Scientist: The target is inositol-1-monophosphatase from green plants, with this sequence: MAENDSLPEFLTIAVDAAKKAGEIIRKGFYQTKHVEHKGQVDLVTETDKACEDLIFNHLRQHFPKHKFIGEETTAACGATELTDGATWIVDPLDGTTNFVHGFPFVCVSIGLTIGKVPKVGVVYNPIMDELFTGIHGKGAFLNGKPIKVSSQSELVKSLLVTEVLMHLKYLIS

The starting binder is a nanobody, numbered sequentially along its chain: QVQLQESGGGLVQAGGSLRLSCAASGSISSARSITWYRQAPGKQREWVATMLPSGIILYASSVEGRFTLSRDNAKNTVYLQMNSLKPEDTAVYYCNLSKDDESYWGQGTQVTVSS

A model of the two together, with the target as the first chain:
Amino acid sequence: MAENDSLPEFLTIAVDAAKKAGEIIRKGFYQTKHVEHKGQVDLVTETDKACEDLIFNHLRQHFPKHKFIGEETTAACGATELTDGATWIVDPLDGTTNFVHGFPFVCVSIGLTIGKVPKVGVVYNPIMDELFTGIHGKGAFLNGKPIKVSSQSELVKSLLVTEVLMHLKYLIS
Amino acid sequence: QVQLQESGGGLVQAGGSLRLSCAASGSISSARSITWYRQAPGKQREWVATMLPSGIILYASSVEGRFTLSRDNAKNTVYLQMNSLKPEDTAVYYCNLSKDDESYWGQGTQVTVSS
Repeated sequence: MAENDSLPEFLTIAVDAAKKAGEIIRKGFYQTKHVEHKGQVDLVTETDKACEDLIFNHLRQHFPKHKFIGEETTAACGATELTDGATWIVDPLDGTTNFVHGFPFVCVSIGLTIGKVPKVGVVYNPIMDELFTGIHGKGAFLNGKPIKVSSQSELVKSLLVTEVLMHLKYLIS
Repeated sequence: QVQLQESGGGLVQAGGSLRLSCAASGSISSARSITWYRQAPGKQREWVATMLPSGIILYASSVEGRFTLSRDNAKNTVYLQMNSLKPEDTAVYYCNLSKDDESYWGQGTQVTVSS
């Protein structure tokens, strides 16, 4: 896989995408107090799709030969098979129930697989400004500071940490 | 397939106003999102504003209160009213339409704000 030598660049571009999508999420999140509950559900769905569009446009601009799998793409097409090529897996708004109810545990998730093995992971909570990053074989970081993901049970205590762990275990394990 | 064409850019003094237009060759009423981006020379493309299908408009903090996004569905045209312009608003402005799981881009229009 020629792209393995480029993992730091891939991470940098993914972090930039996540932060840009995070601004959209933040703006949508704070709009929830200006709409009734029915409108809050529509807002989260619309914000989710707008973030997916931004992330894919950003990643495609930098990686036109890579493949992309998103929440909306999977729903629209049914089953989308993961291949051996460099593939970006995007969940543009994790924590939609929390978003609707104004709880700050929401995030955008971007992962890269090569050979069906997770190589890069980014999870960004734009409300709490928490950026989780990881490169296969180089550990995980929170806002640039090393962290250890020692067990799932220690991370289940918060919704954001649980969502991060489950997502990373799916994409990286 | 939808084609987009931006217009209304130009040279303006700081504090001035411009109205950008983005004309679409097809219906914009069913668009998943309508977004303006901008790109200054040597910089990455920056998100400016997005209109959601519900009509809620989200603005980047750098432009909120100064820019207003609107549309005219009958003319299949999107507008970006830019007030209180600053030199840092200088960029090529791009219209983006997300529709039917496709992303459509215009060619861009140059906005130059002199001090």

Colleague: Every structure and outcome here is a computed prediction, with no laboratory measurement behind it.

Scientist: The first trial is S33T, in the binder's CDR1. Would that be a gain or a loss for binding?

Colleague: Neither, as predicted, so the starting design remains the incumbent. Serine hydrogen-bonds to target D53, whereas threonine finds no lasting partner here. Binder R32 also loses its contacts with target K49 and D53, and binder S103 its hydrogen bond to target N57. The contacts don't explain why this costs so little.

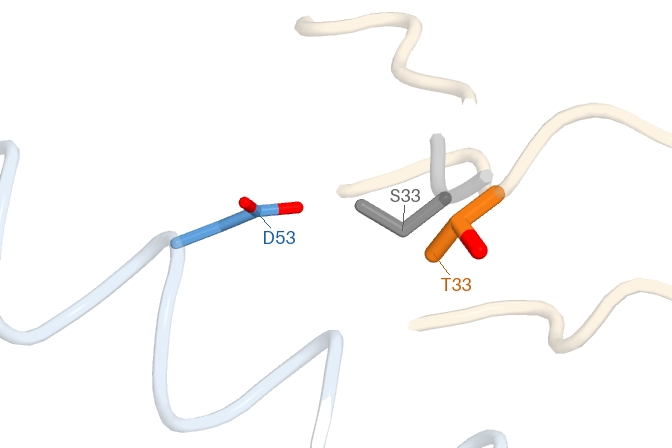
S33T beside target D53, with the old side chain in gray, the new one in orange and the target in blue. In every panel, a dashed line is a polar contact in that particular model; the text follows the consensus of the predictions, so the two can differ.

Scientist: True or false: with P53N in CDR2, the nanobody is expected to bind less well than the incumbent.

Colleague: True, far less well. Proline rests against target E46, and with asparagine no reliable binding arrangement emerges. Asparagine may fit that spot poorly, or it may change the shape of the loop.

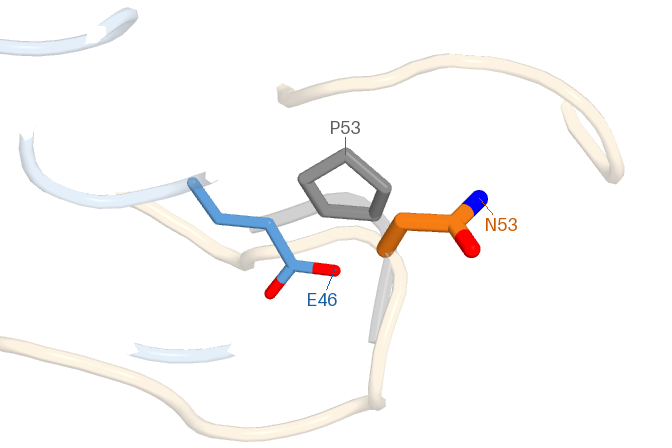
P53N in the binder, next to target E46.

Scientist: Does I57V, also in CDR2, gain or lose predicted affinity?

Colleague: It gains, and becomes the incumbent. Neither isoleucine nor valine keeps a contact with the target, so the interface offers no direct explanation. Trimming one carbon might help the loop settle.

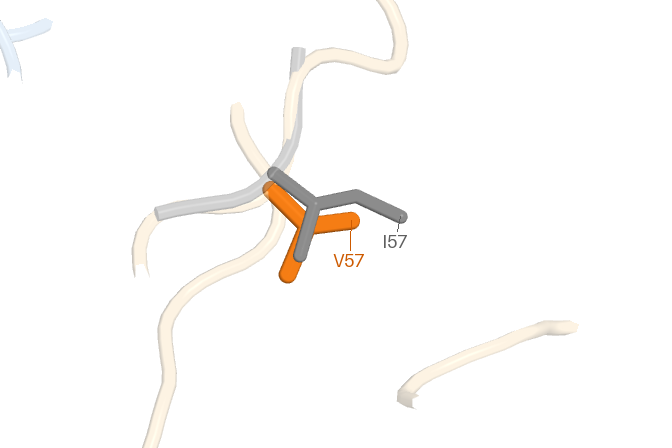
I57V in the binder, with no target residue near enough to draw.

Scientist: With V57 in the binder, would S33T be a gain or a loss?

Colleague: Neither in predicted binding, so serine stays. This time threonine keeps the hydrogen bond to target D53 and also leans on target A50. It offers a hydroxyl like serine's plus a methyl group, but the extra packing brings no evident benefit.

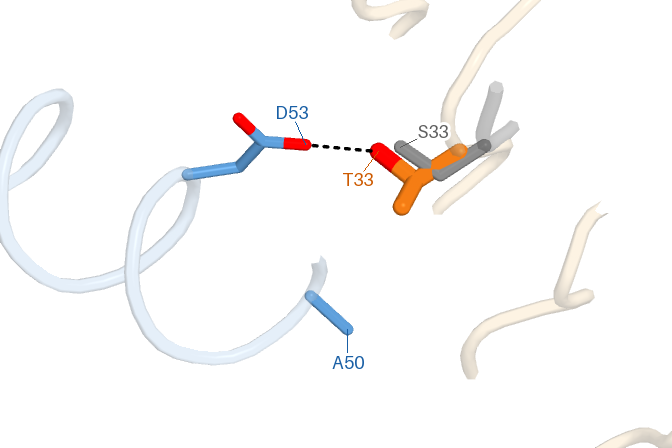
S33T with target A50 and D53.

Scientist: True or false: S33E, L52T and S98A together weaken predicted binding.

Colleague: True, and greatly. In the incumbent, S33 and S98 hydrogen-bond to target D53, and L52 lies against target E46. The variant cannot be placed with any certainty. Glutamate may be repelled by D53, alanine has no hydroxyl to offer it, and threonine is shorter than leucine, but this trial cannot divide the blame.

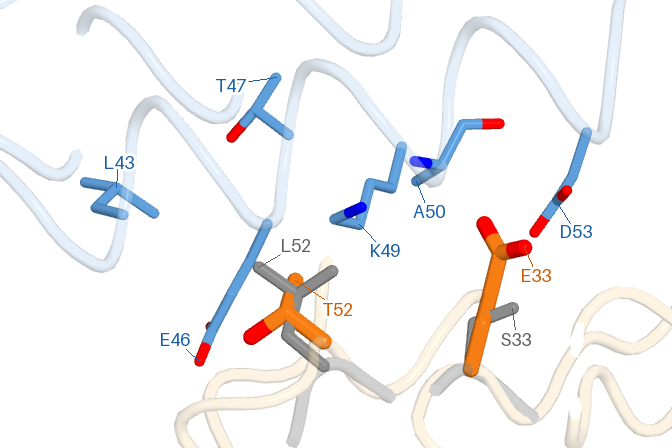
L52T and S33E laid onto the earlier design's pose, near target E46, T47, A50 and D53.

Scientist: What happens to affinity when P53N is made on the incumbent carrying V57?

Colleague: It is predicted to fall sharply again. Proline's contact with target E46 gives way to an uncertain complex, so the valine does not make asparagine acceptable here.

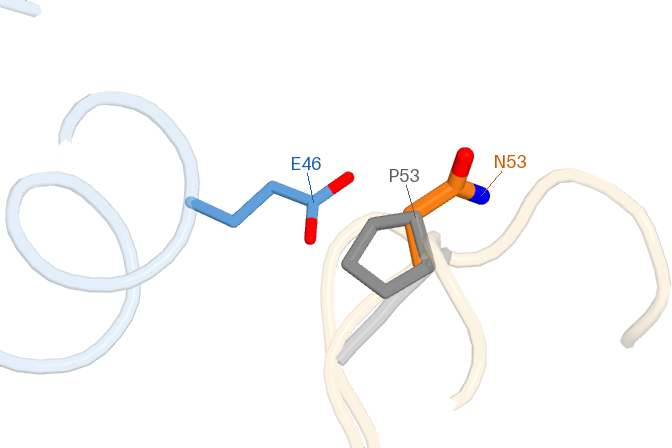
P53N shown with target E46.

Scientist: Would L52M, in CDR2, be a gain or a loss?

Colleague: A predicted loss. Methionine keeps leucine's contact with target E46 and reaches target T47 as well, so touching more of the target is not enough. Perhaps the flexible, unbranched chain fills the space less snugly.

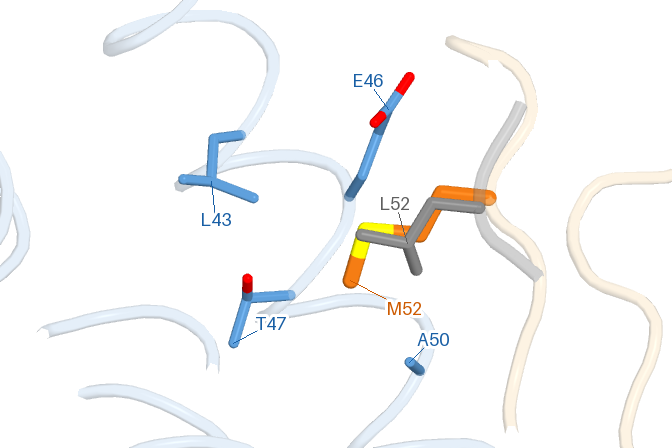
L52M among target L43, E46, T47 and A50.

Scientist: True or false: with L52Y, P53H and Y59N, all in CDR2, modelled binding falls below the incumbent's.

Colleague: True, far below. Binder L52 and P53 sit against target E46, while Y59 only grazes target K27. After the mutations there is no dependable docking. Larger rings might crowd the surface around E46, though no single mutation can be held responsible.

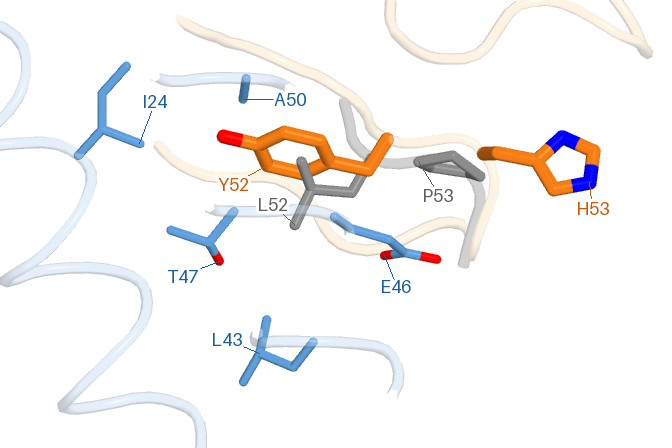
L52Y and P53H laid onto the earlier design's pose, near target L43, E46, T47 and A50.

Scientist: Explain whether the binder gains or loses affinity with L52I.

Colleague: It loses a great deal of predicted affinity. Leucine nestles against target E46, while the isoleucine variant has no well-defined position on the target. The two side chains are isomers, but isoleucine branches closer to the backbone. Together with the methionine result, this suggests that leucine's shape matters beyond its hydrophobicity.

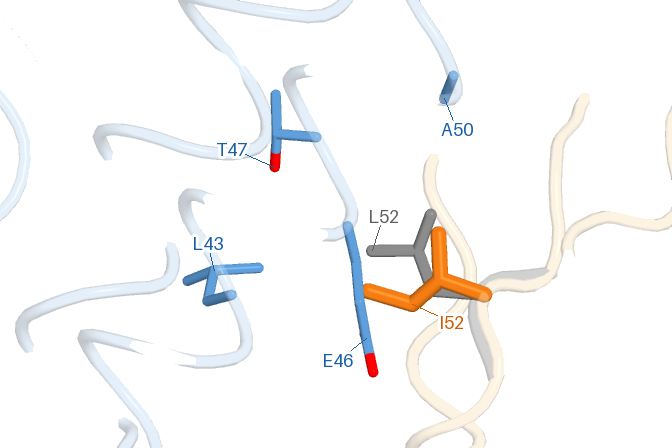
L52I laid onto the earlier design's pose, with target L43, E46, T47 and A50.

Scientist: Would L58N, further along CDR2, help or hurt binding?

Colleague: It is predicted to hurt badly. Leucine covers target K27 and G28, and asparagine yields no trustworthy complex. Glycine leaves an open patch on a helix, and lysine has a hydrocarbon stem, so a nonpolar side chain probably suits this surface better than an amide.

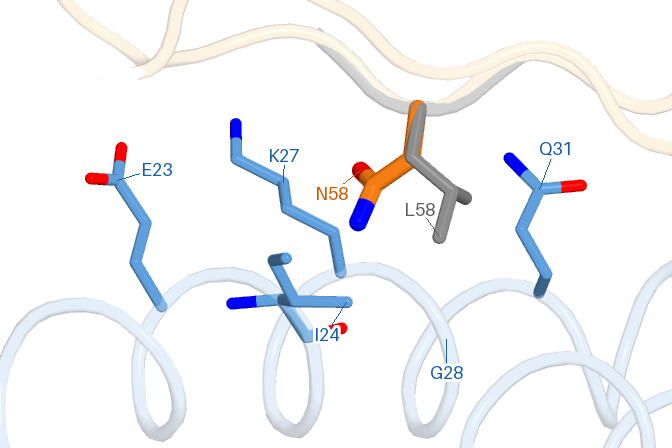
L58N laid onto the earlier design's pose, near target I24, K27, G28 and Q31.

Scientist: True or false: I56F, in the same loop, leaves the binder with weaker predicted binding.

Colleague: True, it is weaker. Isoleucine touches target Q31 and L43, whereas phenylalanine keeps only L43. The flat, rigid ring may be unable to fit against both.

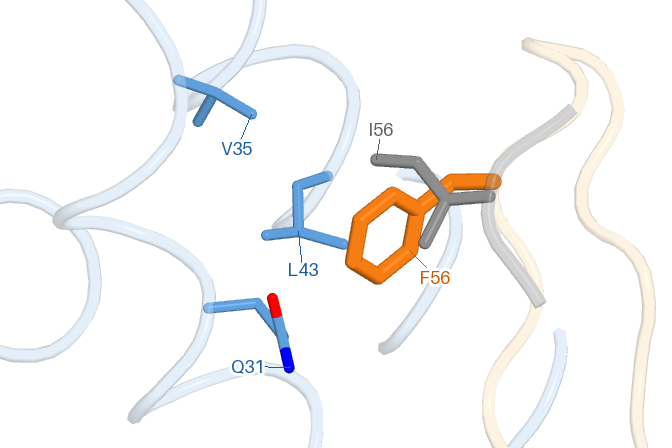
I56F with target Q31, V35 and L43.

Scientist: Does N96L, in CDR3, gain or lose affinity?

Colleague: It loses heavily in the prediction, with no convincing bound arrangement. Binder N96 only brushes target N57, which hardly explains so large an effect. Leucine may sit badly in this polar spot or disturb the base of the loop.

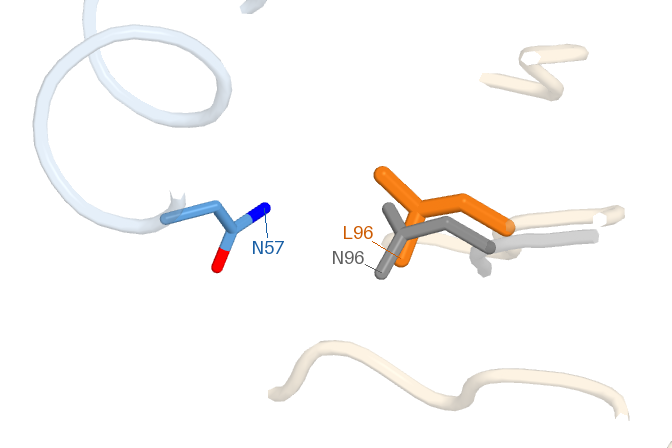
N96L beside target N57.

Scientist: Would Y59D, in CDR2, be a gain or a loss?

Colleague: A predicted gain, and it joins I57V in the incumbent. Tyrosine scarcely reaches target K27, but aspartate forms a salt bridge with it, along with a backbone hydrogen bond. Binder S61 gives up its own hydrogen bond to that lysine. Pairing opposite charges plausibly outweighs the loss.

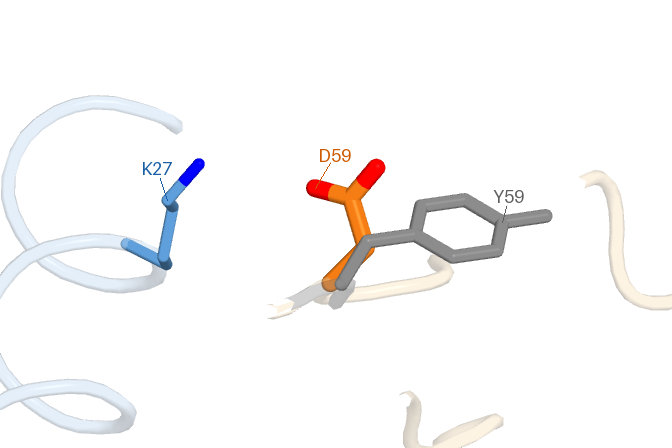
Y59D beside target K27.

Scientist: True or false: combining S33T, P53A and I56Q makes the binder's expected affinity lower than the incumbent's.

Colleague: False; predicted affinity rises, and all three are carried forward. Binder T33 keeps the hydrogen bond to target D53 and adds packing against target A50. Binder A53 only skims target E46, where proline made fuller contact. Binder Q56 trades packing against target Q31 and L43 for a hydrogen bond to Q31.

Elsewhere, binder R32 gains a salt bridge with target E52 and binder W47 meets target K27, while binder S61 loses a hydrogen bond to target E23. The glutamine pairing is a tempting explanation, since S33T alone was neutral earlier, but no trial isolates it. We do learn that proline is not indispensable in this combination.

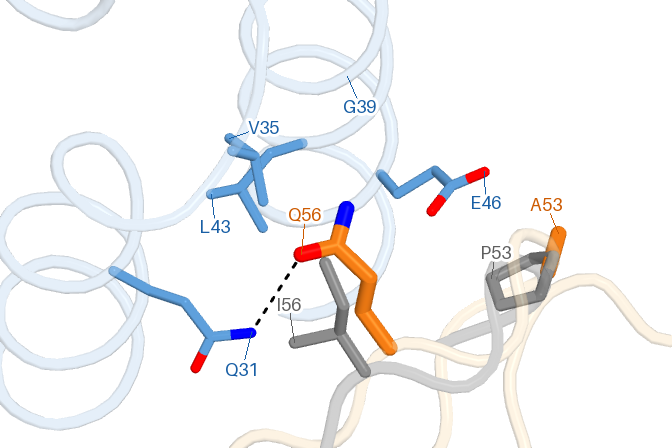
I56Q and P53A with target Q31, V35, G39, L43 and E46.

Scientist: Explain whether the binder gains or loses affinity with T33I, A53Q and D101E.

Colleague: Its computed affinity drops steeply, and its placement becomes uncertain. In the incumbent, T33 contacts target A50 and D53, A53 lightly touches target E46, and D101 in CDR3 has no regular partner. Isoleucine removes the hydroxyl available to D53, and glutamine may be too bulky near E46. Either could matter, as could the glutamate.

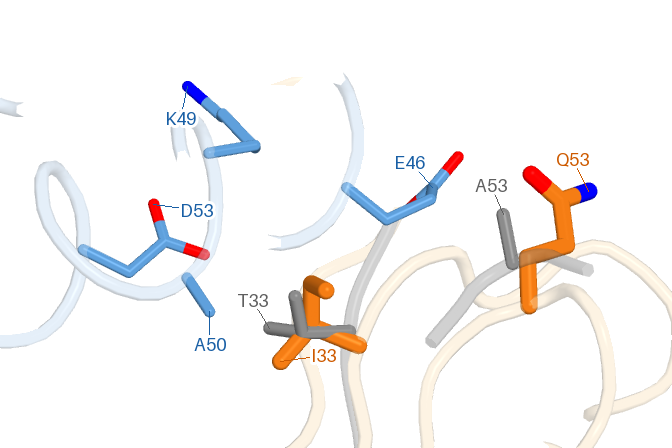
T33I and A53Q with target E46, K49, A50 and D53.

Scientist: Would L58W in the binder be a gain or a loss?

Colleague: A large predicted loss. Leucine's fit over target K27 and G28 is replaced by no clear binding mode. Tryptophan is hydrophobic but much bigger, and since polar asparagine also fares badly, the site seems to select for both size and nonpolar character.

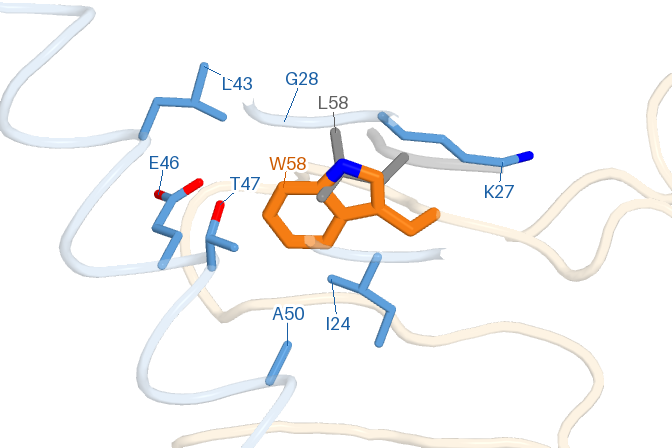
L58W among target residues including I24, K27, G28 and L43.

Scientist: True or false: with A53Y, D101F and S103H, the nanobody is modelled to bind less well than the incumbent.

Colleague: True, by a wide margin. Beforehand, binder A53 just reaches target E46, binder D101 has no persistent contact, and binder S103 hydrogen-bonds to target N57. The variant finds no secure position. Each mutation introduces a ring, so crowding is plausible, but their effects cannot be separated.

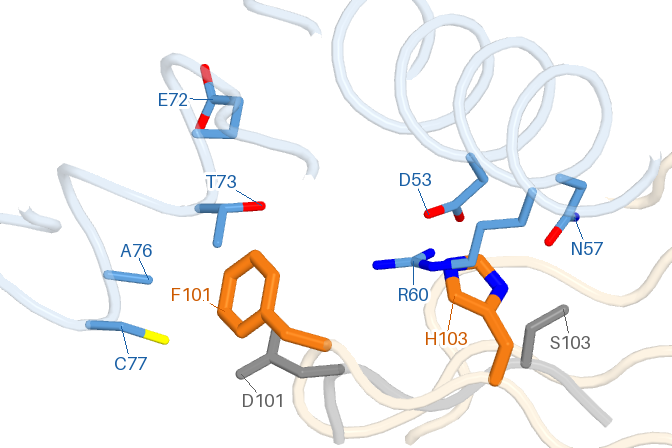
D101F and S103H with target residues including D53, N57, R60 and E72.

Scientist: Does D101G on its own, in CDR3, gain or lose affinity?

Colleague: It gains predicted affinity and becomes the incumbent. Neither aspartate nor glycine holds on to the target, but the binder's framework Y37 acquires a hydrogen bond to target N57. Glycine may let the loop relax, or removing a negative charge may help near an acidic surface. Both explanations are inferences.

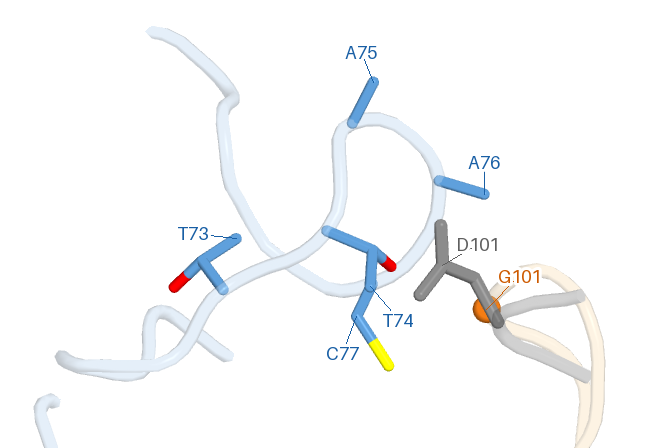
D101G with target T73, T74, A75, A76 and C77.

Scientist: Which design comes out best overall?

Colleague: The one carrying S33T, P53A, I56Q, I57V, Y59D and D101G. It is predicted to bind far better than the starting nanobody, and its interface is modelled with confidence. Its sequence is: QVQLQESGGGLVQAGGSLRLSCAASGSISSARTITWYRQAPGKQREWVATMLASGQVLDASSVEGRFTLSRDNAKNTVYLQMNSLKPEDTAVYYCNLSKDGESYWGQGTQVTVSS

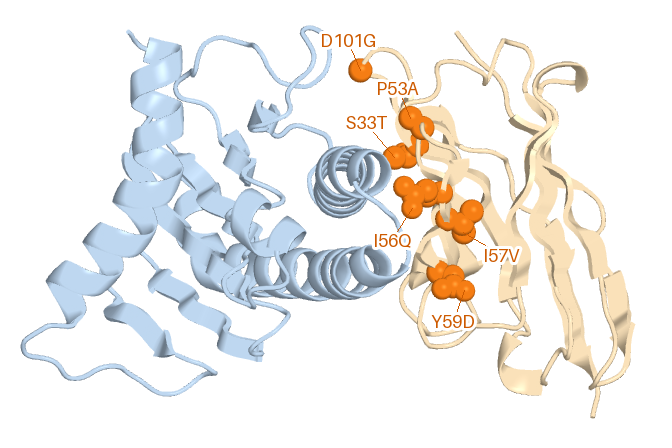
The whole final complex, with the target in pale blue, the binder in pale orange and the side chains that differ from the start as orange spheres.

Scientist: So what does this target want from a binder?

Colleague: The predictions favor closely fitted packing on its helices, surrounded by matched charges and hydrogen bonds. The clearest preferences are for leucine at binder position 52, against target E46, and at 58, over target K27 and G28. Aspartate is favored at binder 59, where it joins binder E64 in pairing with that lysine.

Small hydroxyl side chains at binder 33 and 98 meet target D53, with serine or threonine serving at 33. Target N57 takes hydrogen bonds from binder Y37, N96 and S103, with W105 packed against it. Glutamine at binder 56 bonds to target Q31, though its support comes only from a combined trial. Binder 53 appears to need something compact, such as proline or alanine, and valine at 57 and glycine at 101 seem to help indirectly.

Other modelled contacts go untested by mutation. These include binder R32 pairing with target E52 and D53, binder S54 bonding to target E46, and framework W47 lying across target E23, I24, K27 and L54.

The predictions argue against reshaping either leucine, and against asparagine at binder 53, phenylalanine at 56 or leucine at 96. Bulky residues at 53 and removal of the hydroxyls facing target D53 also look risky, although that evidence comes only from mutations made together.